# Fitting an antibody to a Lactobacillus DUF2922 protein

A phenylalanine stands out in this site, sitting beside an isoleucine in the loop that follows a helix. It belongs to the target, a DUF2922 domain-containing protein from Lactobacillus, against which an antibody Fv was varied by script. All structures were computed, and every verdict on binding came from a predicted score for the interface, with nothing measured.

Target sequence: MNKVLKLIFNNSKGKTSVITLHNPKSVDADTAKAAMQKIIDANIFDNAEINPYATIVGAKYYETQSTPIFDAE

Starting Fv: VH: QVQLQQSGPGLVKPSQTLSLTCGISGDSVSNTGSAWNWLRQSPSRGLEWLGRTFYKSKWINDYAVSMKSRITINPDTSRNQFSLQLNSVTPEDTAVYYCARRGGLDGGRGQTAYDVWGRGTLVTVSS VL: QSVLTQPPSASGTPGQRVTISCSGSSSFIGIGGANWYQQVPGKPPKLLIYYANKRPSGVSDRFSGSKSGTSASLAISGLQSEDEADYYCEAWDILNAEFVFGGGTKLTVL

Numbering runs sequentially along each chain. Antibody residues carry a VH or VL label, and unlabelled residues are the target's.

In the starting model, VH CDR-H2 met Asp41 on the helix while CDR-H3 reached along the loop to Asp46 and Ala48. VL covered Ile44, Phe45 and the strand bearing Ile19 and Leu21. Each candidate was built from and compared with the parent sequence, the best design up to that point.

## 1. VH 52 and VH 111

The substitutions were VH arginine 52 to glutamate and VH glutamine 111 to arginine. The old arginine, in CDR-H2, grazed Lys38 and Ala42. The glutamine, in CDR-H3, rested against Ala42 and shared a backbone hydrogen bond with it.

This candidate scored above the start and became the parent sequence. VH Arg111 hydrogen-bonded to the backbone of Asp41 and Ala42, while VH Glu52 only brushed Ala42. Arginine plausibly suited the exposed carbonyls at the helix end, although either substitution could have contributed.

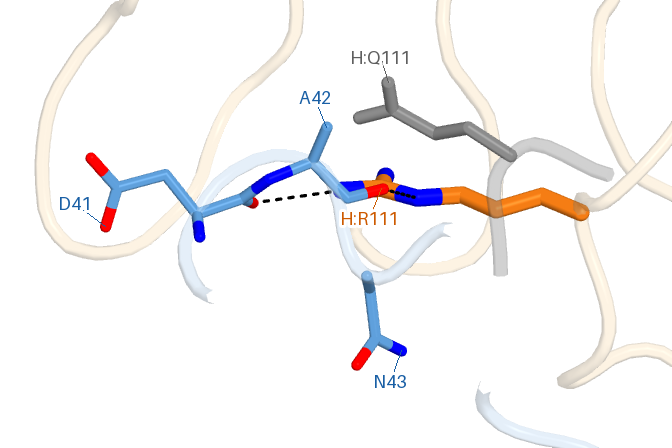
VH glutamine 111 to arginine near Asp41, Ala42 and Asn43, with the old side chain gray, the new one orange and target residues blue. These views use one predicted model apiece and draw its polar contacts as dashes; only those that persist from model to model count as bonds in the text.

## 2. VL 92 and VL 95

In CDR-L3, VL tryptophan 92 to phenylalanine came with VL leucine 95 to tyrosine. The tryptophan had touched Ile39, Ile44 and Phe45, and the leucine Leu5, Leu21 and Val27.

The pair was predicted to impair binding. VL Phe92 no longer reached Phe45, while VL Tyr95 lay against Lys25 and Val27 and hydrogen-bonded to the Lys25 backbone. Reduced hydrophobic coverage may have outweighed the new bond.

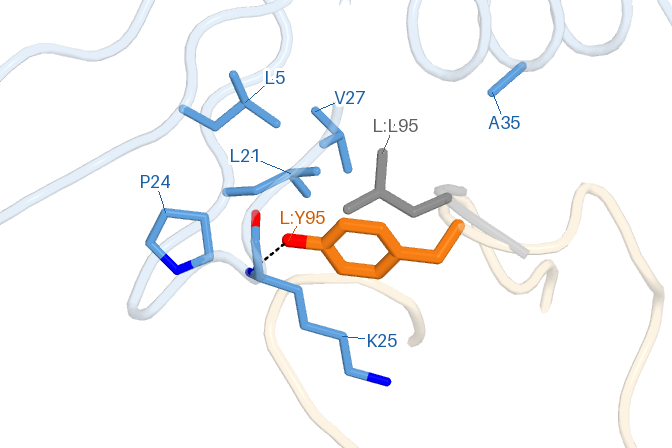
VL leucine 95 to tyrosine among Leu5, Leu21, Lys25 and Val27.

## 3. VL 26 and VL 99

Next came VL serine 26 to alanine in CDR-L1 and VL phenylalanine 99 to methionine in CDR-L3. The serine had skimmed Leu21 and His22, and the phenylalanine had contacted Ile44.

The candidate scored about level with the parent sequence, which was retained. VL Ala26 settled against His22 and VL Met99 still met Ile44, suggesting some tolerance at both positions.

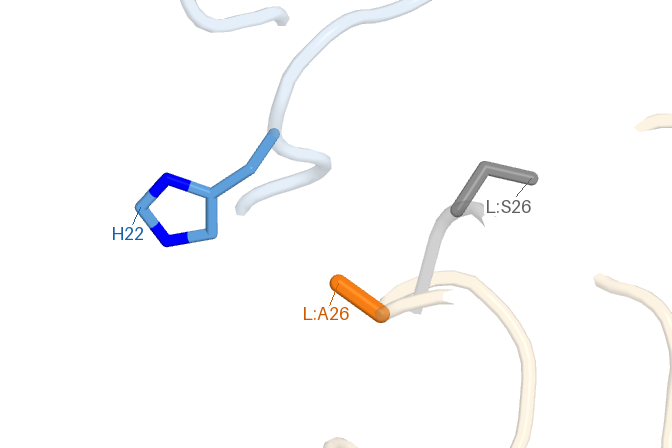
VL serine 26 to alanine beside His22.

## 4. VH 111 and VL 97

This candidate combined VH arginine 111 to isoleucine with VL alanine 97 to glycine. The arginine had bonded to the helix end, and the CDR-L3 alanine had touched Lys38.

It was inferior by the score. VH Ile111 only grazed Ile44, while VL Gly97 made a backbone hydrogen bond to Lys38. Isoleucine's side chain cannot donate hydrogen bonds, which was probably part of the cost.

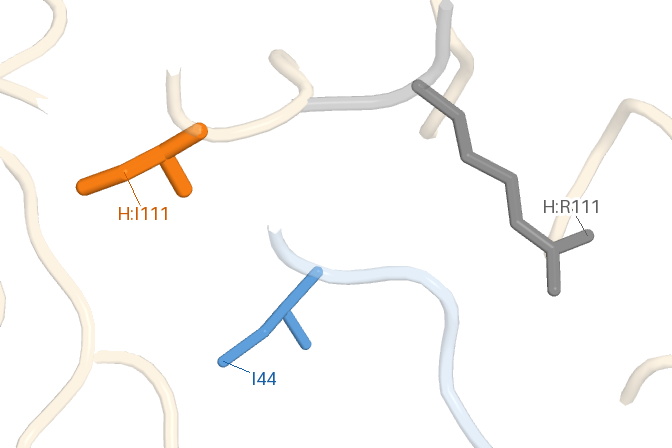
VH arginine 111 to isoleucine near Ile44, with the old binder laid onto the new pose.

## 5. VH 110 and VH 111

Neighbours in CDR-H3 changed together: VH glycine 110 to serine and VH arginine 111 to asparagine. The glycine had lightly touched Asp46, and the arginine had held the backbone of Asp41 and Ala42.

The result scored far below the parent sequence. VH Asn111 bonded only to Ala42, and VH Ser110 found no lasting contact. The VH Arg109 salt bridge to Asp46 and the hold of VL Tyr51 on Phe45 also vanished, so the disturbance seemed to spread along the target loop.

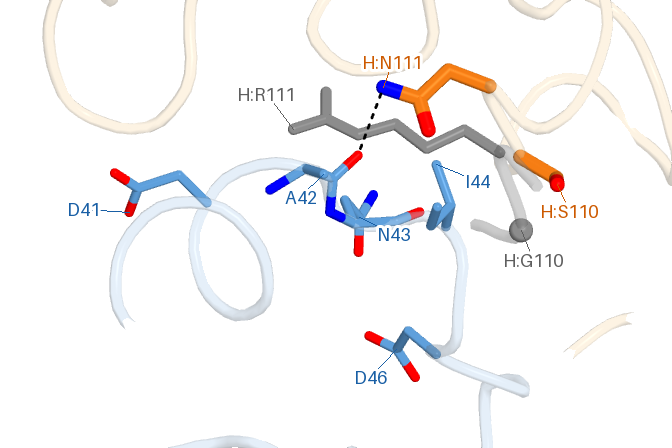
VH arginine 111 to asparagine and VH glycine 110 to serine near Asp41, Ala42 and Asp46.

## 6. VH 54 and VH 109

Here the substitutions were VH phenylalanine 54 to isoleucine and VH arginine 109 to proline. The CDR-H2 ring had covered Asp41 and Ala42. The CDR-H3 arginine had paired with Asp46 and leaned on Ala48.

Together they were predicted to impair binding. VH Ile54 scarcely reached the helix. VH Pro109 touched Asp46 and made a backbone hydrogen bond to Asn43, but could not replace the salt bridge. Either loss could have mattered.

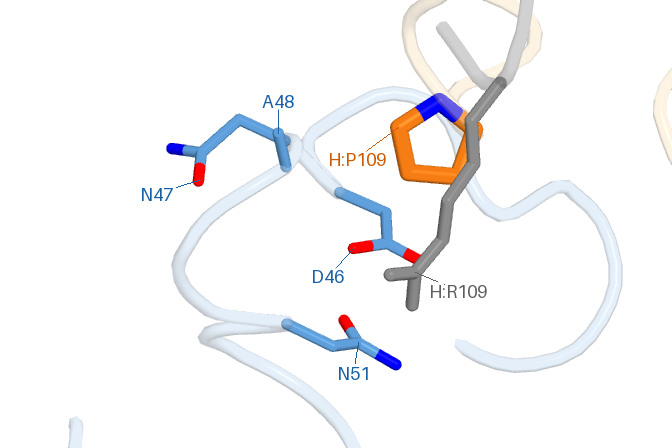
VH arginine 109 to proline beside Asp46, Asn47 and Ala48.

## 7. VH 109 and VH 111

VH arginine 109 to lysine altered the partner of Asp46, while VH arginine 111 to glutamate reversed the charge facing Asp41 and Ala42.

This candidate was far inferior by the score. The complex could not be modelled with confidence, leaving no contacts to interpret. Lysine preserves positive charge, so the glutamate near an acidic stretch seemed the likelier cause.

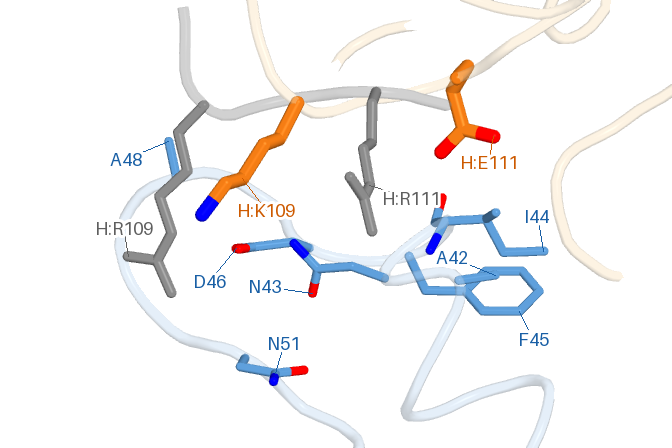
VH arginine 109 to lysine and VH arginine 111 to glutamate, with the target stretch from Ala42 to Asp46.

## 8. VH 52 and VH 60

CDR-H2 received VH glutamate 52 to lysine and VH isoleucine 60 to leucine. The glutamate had brushed Ala42, and the isoleucine had pressed against Asp41.

The changes were predicted to impair binding severely. VH Lys52 remained marginal to the interface, VH Leu60 lost steady contact, and VL Tyr51 lost its bond to the Phae45 backbone. Altered charge or branching may have shifted the fit, but the contacts did not fully explain so large a drop.

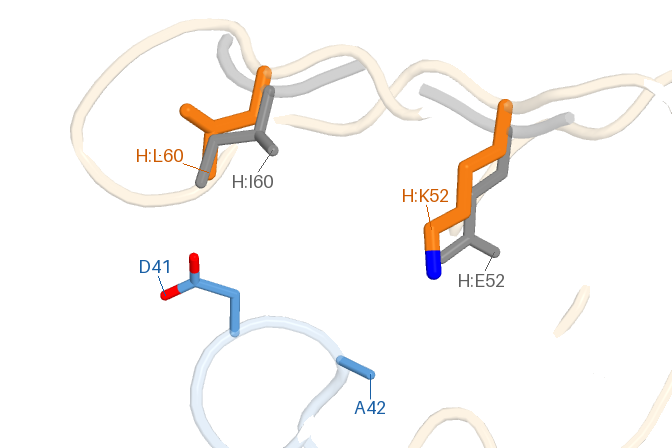
VH isoleucine 60 to leucine and VH glutamate 52 to lysine near Asp41 and Ala42.

## 9. VH 111

VH arginine 111 to glutamate was now tested alone, replacing the side chain bonded to the backbone of Asp41 and Ala42.

It scored far below the parent sequence, again without a reliable placement on the target. This substitution was therefore damaging by itself. A carboxylate cannot donate hydrogen bonds to carbonyls, and Asp41 and Asp46 probably repelled it.

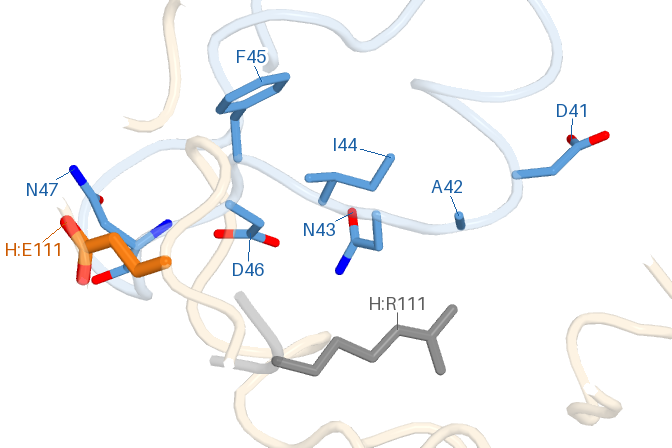
VH arginine 111 to glutamate beside the stretch from Asp41 to Asn47, with the variant laid onto the earlier design's pose.

## 10. VH 106 and VH 111

Within CDR-H3, VH aspartate 106 to glutamine accompanied VH arginine 111 to phenylalanine. The aspartate had rested on Asn47, and the arginine had bonded to the helix end.

By the score, the candidate was much inferior. Neither new residue kept a steady target contact. Aromatic bulk apparently could not stand in for arginine's polar tip, though losing Asn47 may have added to the cost.

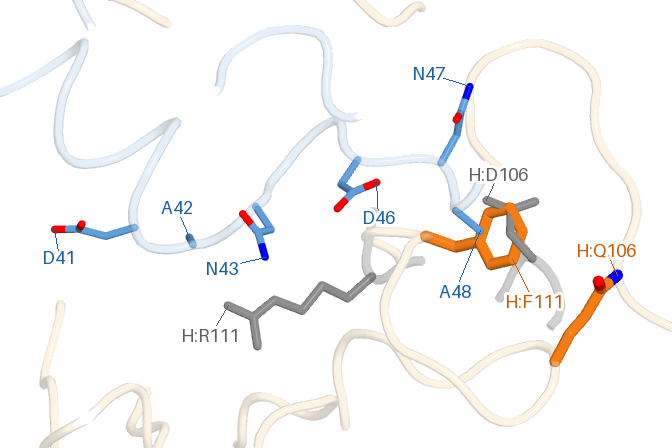
VH arginine 111 to phenylalanine and VH aspartate 106 to glutamine, with Asp41, Ala42, Asp46 and Asn47.

## 11. VH 54 and VL 51

The next substitutions were VH phenylalanine 54 to tyrosine and VL tyrosine 51 to histidine. The phenylalanine had covered Asp41 and Ala42. The CDR-L2 tyrosine had touched Phe45 and bonded to its backbone.

The score was essentially unchanged, and the parent sequence stayed. VH Tyr54 added a hydrogen bond to the Ala42 backbone, while VL His51 kept contact with Phae45 but lost the bond. Gain and loss may have cancelled.

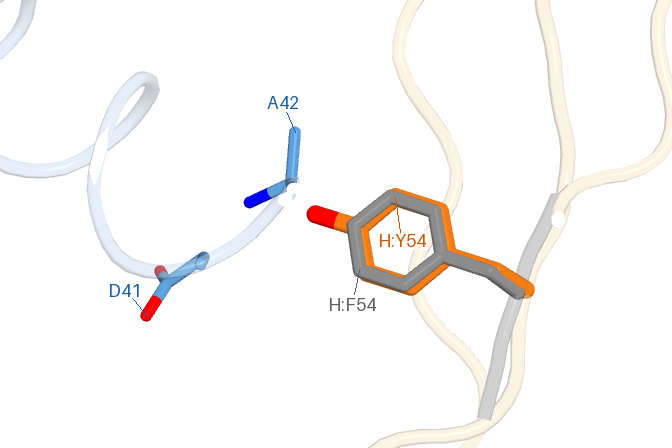
VH phenylalanine 54 to tyrosine beside Asp41 and Ala42.

## 12. VL 29 and VL 95

VL isoleucine 29 to leucine was paired with VL leucine 95 to tyrosine. The CDR-L1 isoleucine had lacked a steady contact, while VL Leu95 had met Leu5, Leu21 and Val27.

Predicted to improve binding, this candidate became the parent sequence. VL Tyr95 lay against Leu21, Lys25 and Val27 and bonded to the Lys25 backbone, while VL Leu29 still lacked a steady partner. Elsewhere, VH Lys56 gained a salt bridge to Asp41, and VH Arg109 and VH Gly110 paired backbone to backbone with Asp46.

Tyrosine's mix of ring and hydroxyl may have suited this partly polar patch. Its presence here also pointed suspicion in candidate 2 toward the loss of VL Trp92.

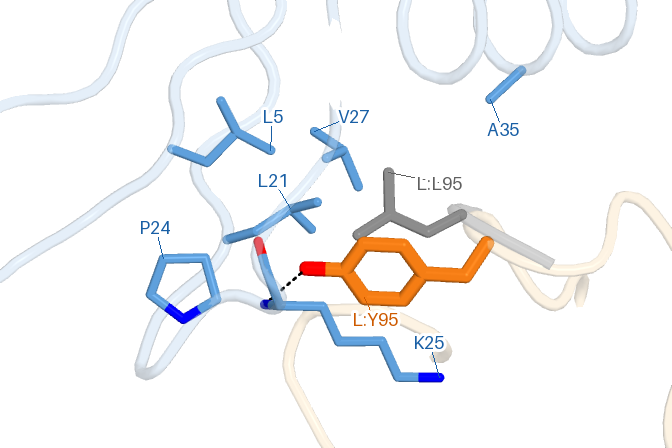
VL leucine 95 to tyrosine with Leu5, Leu21, Pro24, Lys25 and Val27.

## 13. VH 110 and VL 92

This candidate carried VH glycine 110 to histidine and VL tryptophan 92 to phenylalanine. The glycine had paired with the Asp46 backbone, and the tryptophan had spanned Lys38, Ile39, Ala42 and Ile44.

It scored far below the parent sequence. VL Phe92 reached only Ile39 and Ile44. VH His110 touched Asp46 and bonded to its backbone, but VH Arg109 lost its own backbone bond there. The smaller ring and a more crowded CDR-H3 could both have contributed.

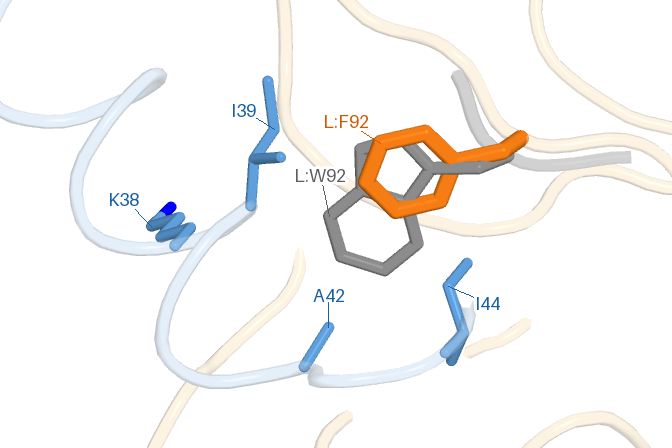
VL tryptophan 92 to phenylalanine among Lys38, Ile39, Ala42 and Ile44.

## 14. VL 93

The sole substitution was VL aspartate 93 to glutamate, at a CDR-L3 position with no stable target contact.

The candidate was superior by the score and became the parent sequence. VL Glu93 made no steady contact either, but CDR-L1 changed partners. VL Ser26 settled on His22 and VL Leu29 on Ile19 and Phe45, while VL Ile31 left Ile19, Ile39 and Tyr53. The benefit was presumably indirect, through repositioning of that neighbouring loop.

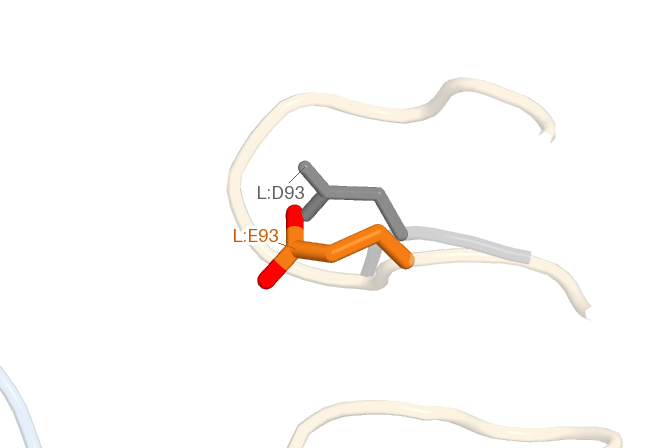
VL aspartate 93 to glutamate, with no target residue close enough to be drawn.

## 15. VH 111 and VL 51

VH arginine 111 to leucine came with VL tyrosine 51 to leucine. The arginine had bonded to the backbone of Asp41, Ala42 and Asn43. The tyrosine had touched Phe45 and bonded to the Ile44 backbone.

The pair scored below the parent sequence. VH Leu111 kept the backbone pairing with Asn43 and VL Leu51 still met Phae45, but their other hydrogen bonds disappeared, as did the VH Lys56 salt bridge. Nonpolar side chains likely left the target backbone less well satisfied.

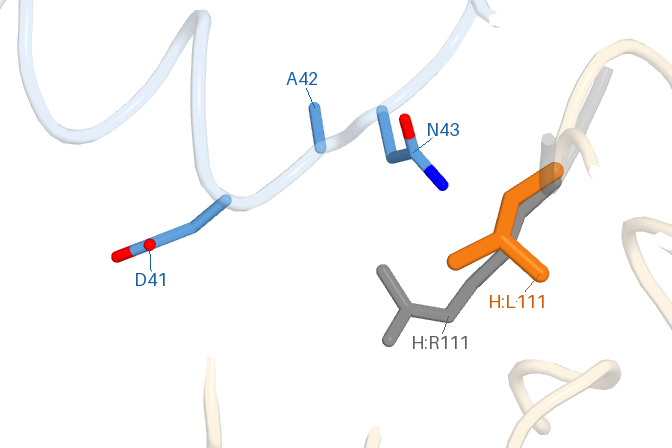
VH arginine 111 to leucine beside Asp41, Ala42 and Asn43.

## 16. VH 56 and VL 97

The substitutions were VH lysine 56 to methionine and VL alanine 97 to tyrosine. The CDR-H2 lysine had formed a salt bridge with Asp41, and the alanine had sat against Lys38.

They were predicted to impair binding greatly. VH Met56 touched Asp41 without pairing with its charge, and VL Tyr97 met Ala42 instead of Lys38. VL Trp92 lost Lys38 and VL Tyr95 lost Val27, suggesting that crowding in CDR-L3 compounded the missing charge.

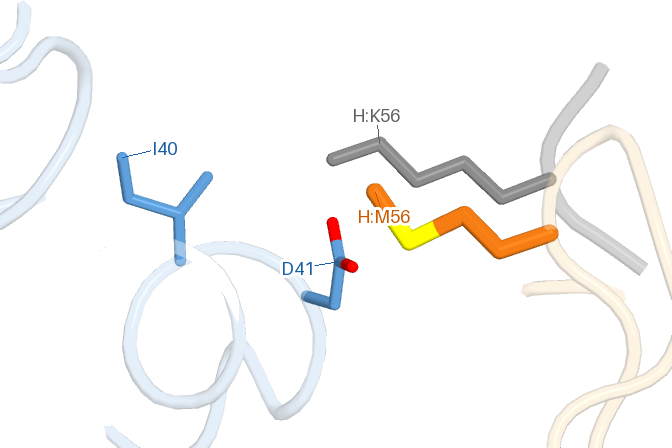
VH lysine 56 to methionine near Ile40 and Asp41.

## The resulting design

Candidate 14 was the overall best and scored far above the start, with a confidently predicted interface. It carried VH Glu52, VH Arg111, VL Leu29, VL Glu93 and VL Tyr95.

Final Fv: VH: QVQLQQSGPGLVKPSQTLSLTCGISGDSVSNTGSAWNWLRQSPSRGLEWLGETFYKSKWINDYAVSMKSRITINPDTSRNQFSLQLNSVTPEDTAVYYCARRGGLDGGRGRTAYDVWGRGTLVTVSS VL: QSVLTQPPSASGTPGQRVTISCSGSSSFLGIGGANWYQQVPGKPPKLLIYYANKRPSGVSDRFSGSKSGTSASLAISGLQSEDEADYYCEAWEIYNAEFVFGGGTKLTVL

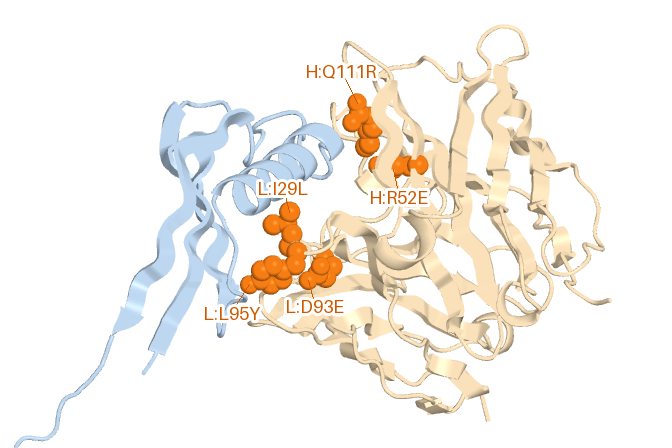
The whole final complex, with the target pale blue, the binder pale orange and side chains that differ from the start as orange spheres.

## What this target wants

At the helix end, the predictions favored positive charge and hydrogen bond donors. The clearest case was VH Arg111: every candidate replacing it scored lower, although only glutamate was tested alone. Nearby, VH Lys56 paired with Asp41, flanked by an aromatic ring at VH 54 and by VH Ile60, while the framework's VH Asp62 paired with Lys38. Along the target loop, the favored design recognised backbone through VH Arg109, VH Gly110, VH Thr112 and VL Tyr51.

On the hydrophobic side, the predictions favored broad coverage: VL Trp92 across Ile39 and Ile44, VL Tyr95 over Leu21 and Val27, and VL Leu29 against Ile19 and Phe45, apparently helped indirectly by VL Glu93.

Above all, the predictions argued against an acid at VH 111. With less certainty, because the substitutions came in pairs, they also disfavored short or nonpolar residues there, a smaller ring at VL 92, lysine at VH 52, loss of positive charge at VH 56 or VH 109, and added bulk at VH 110 or VL 97.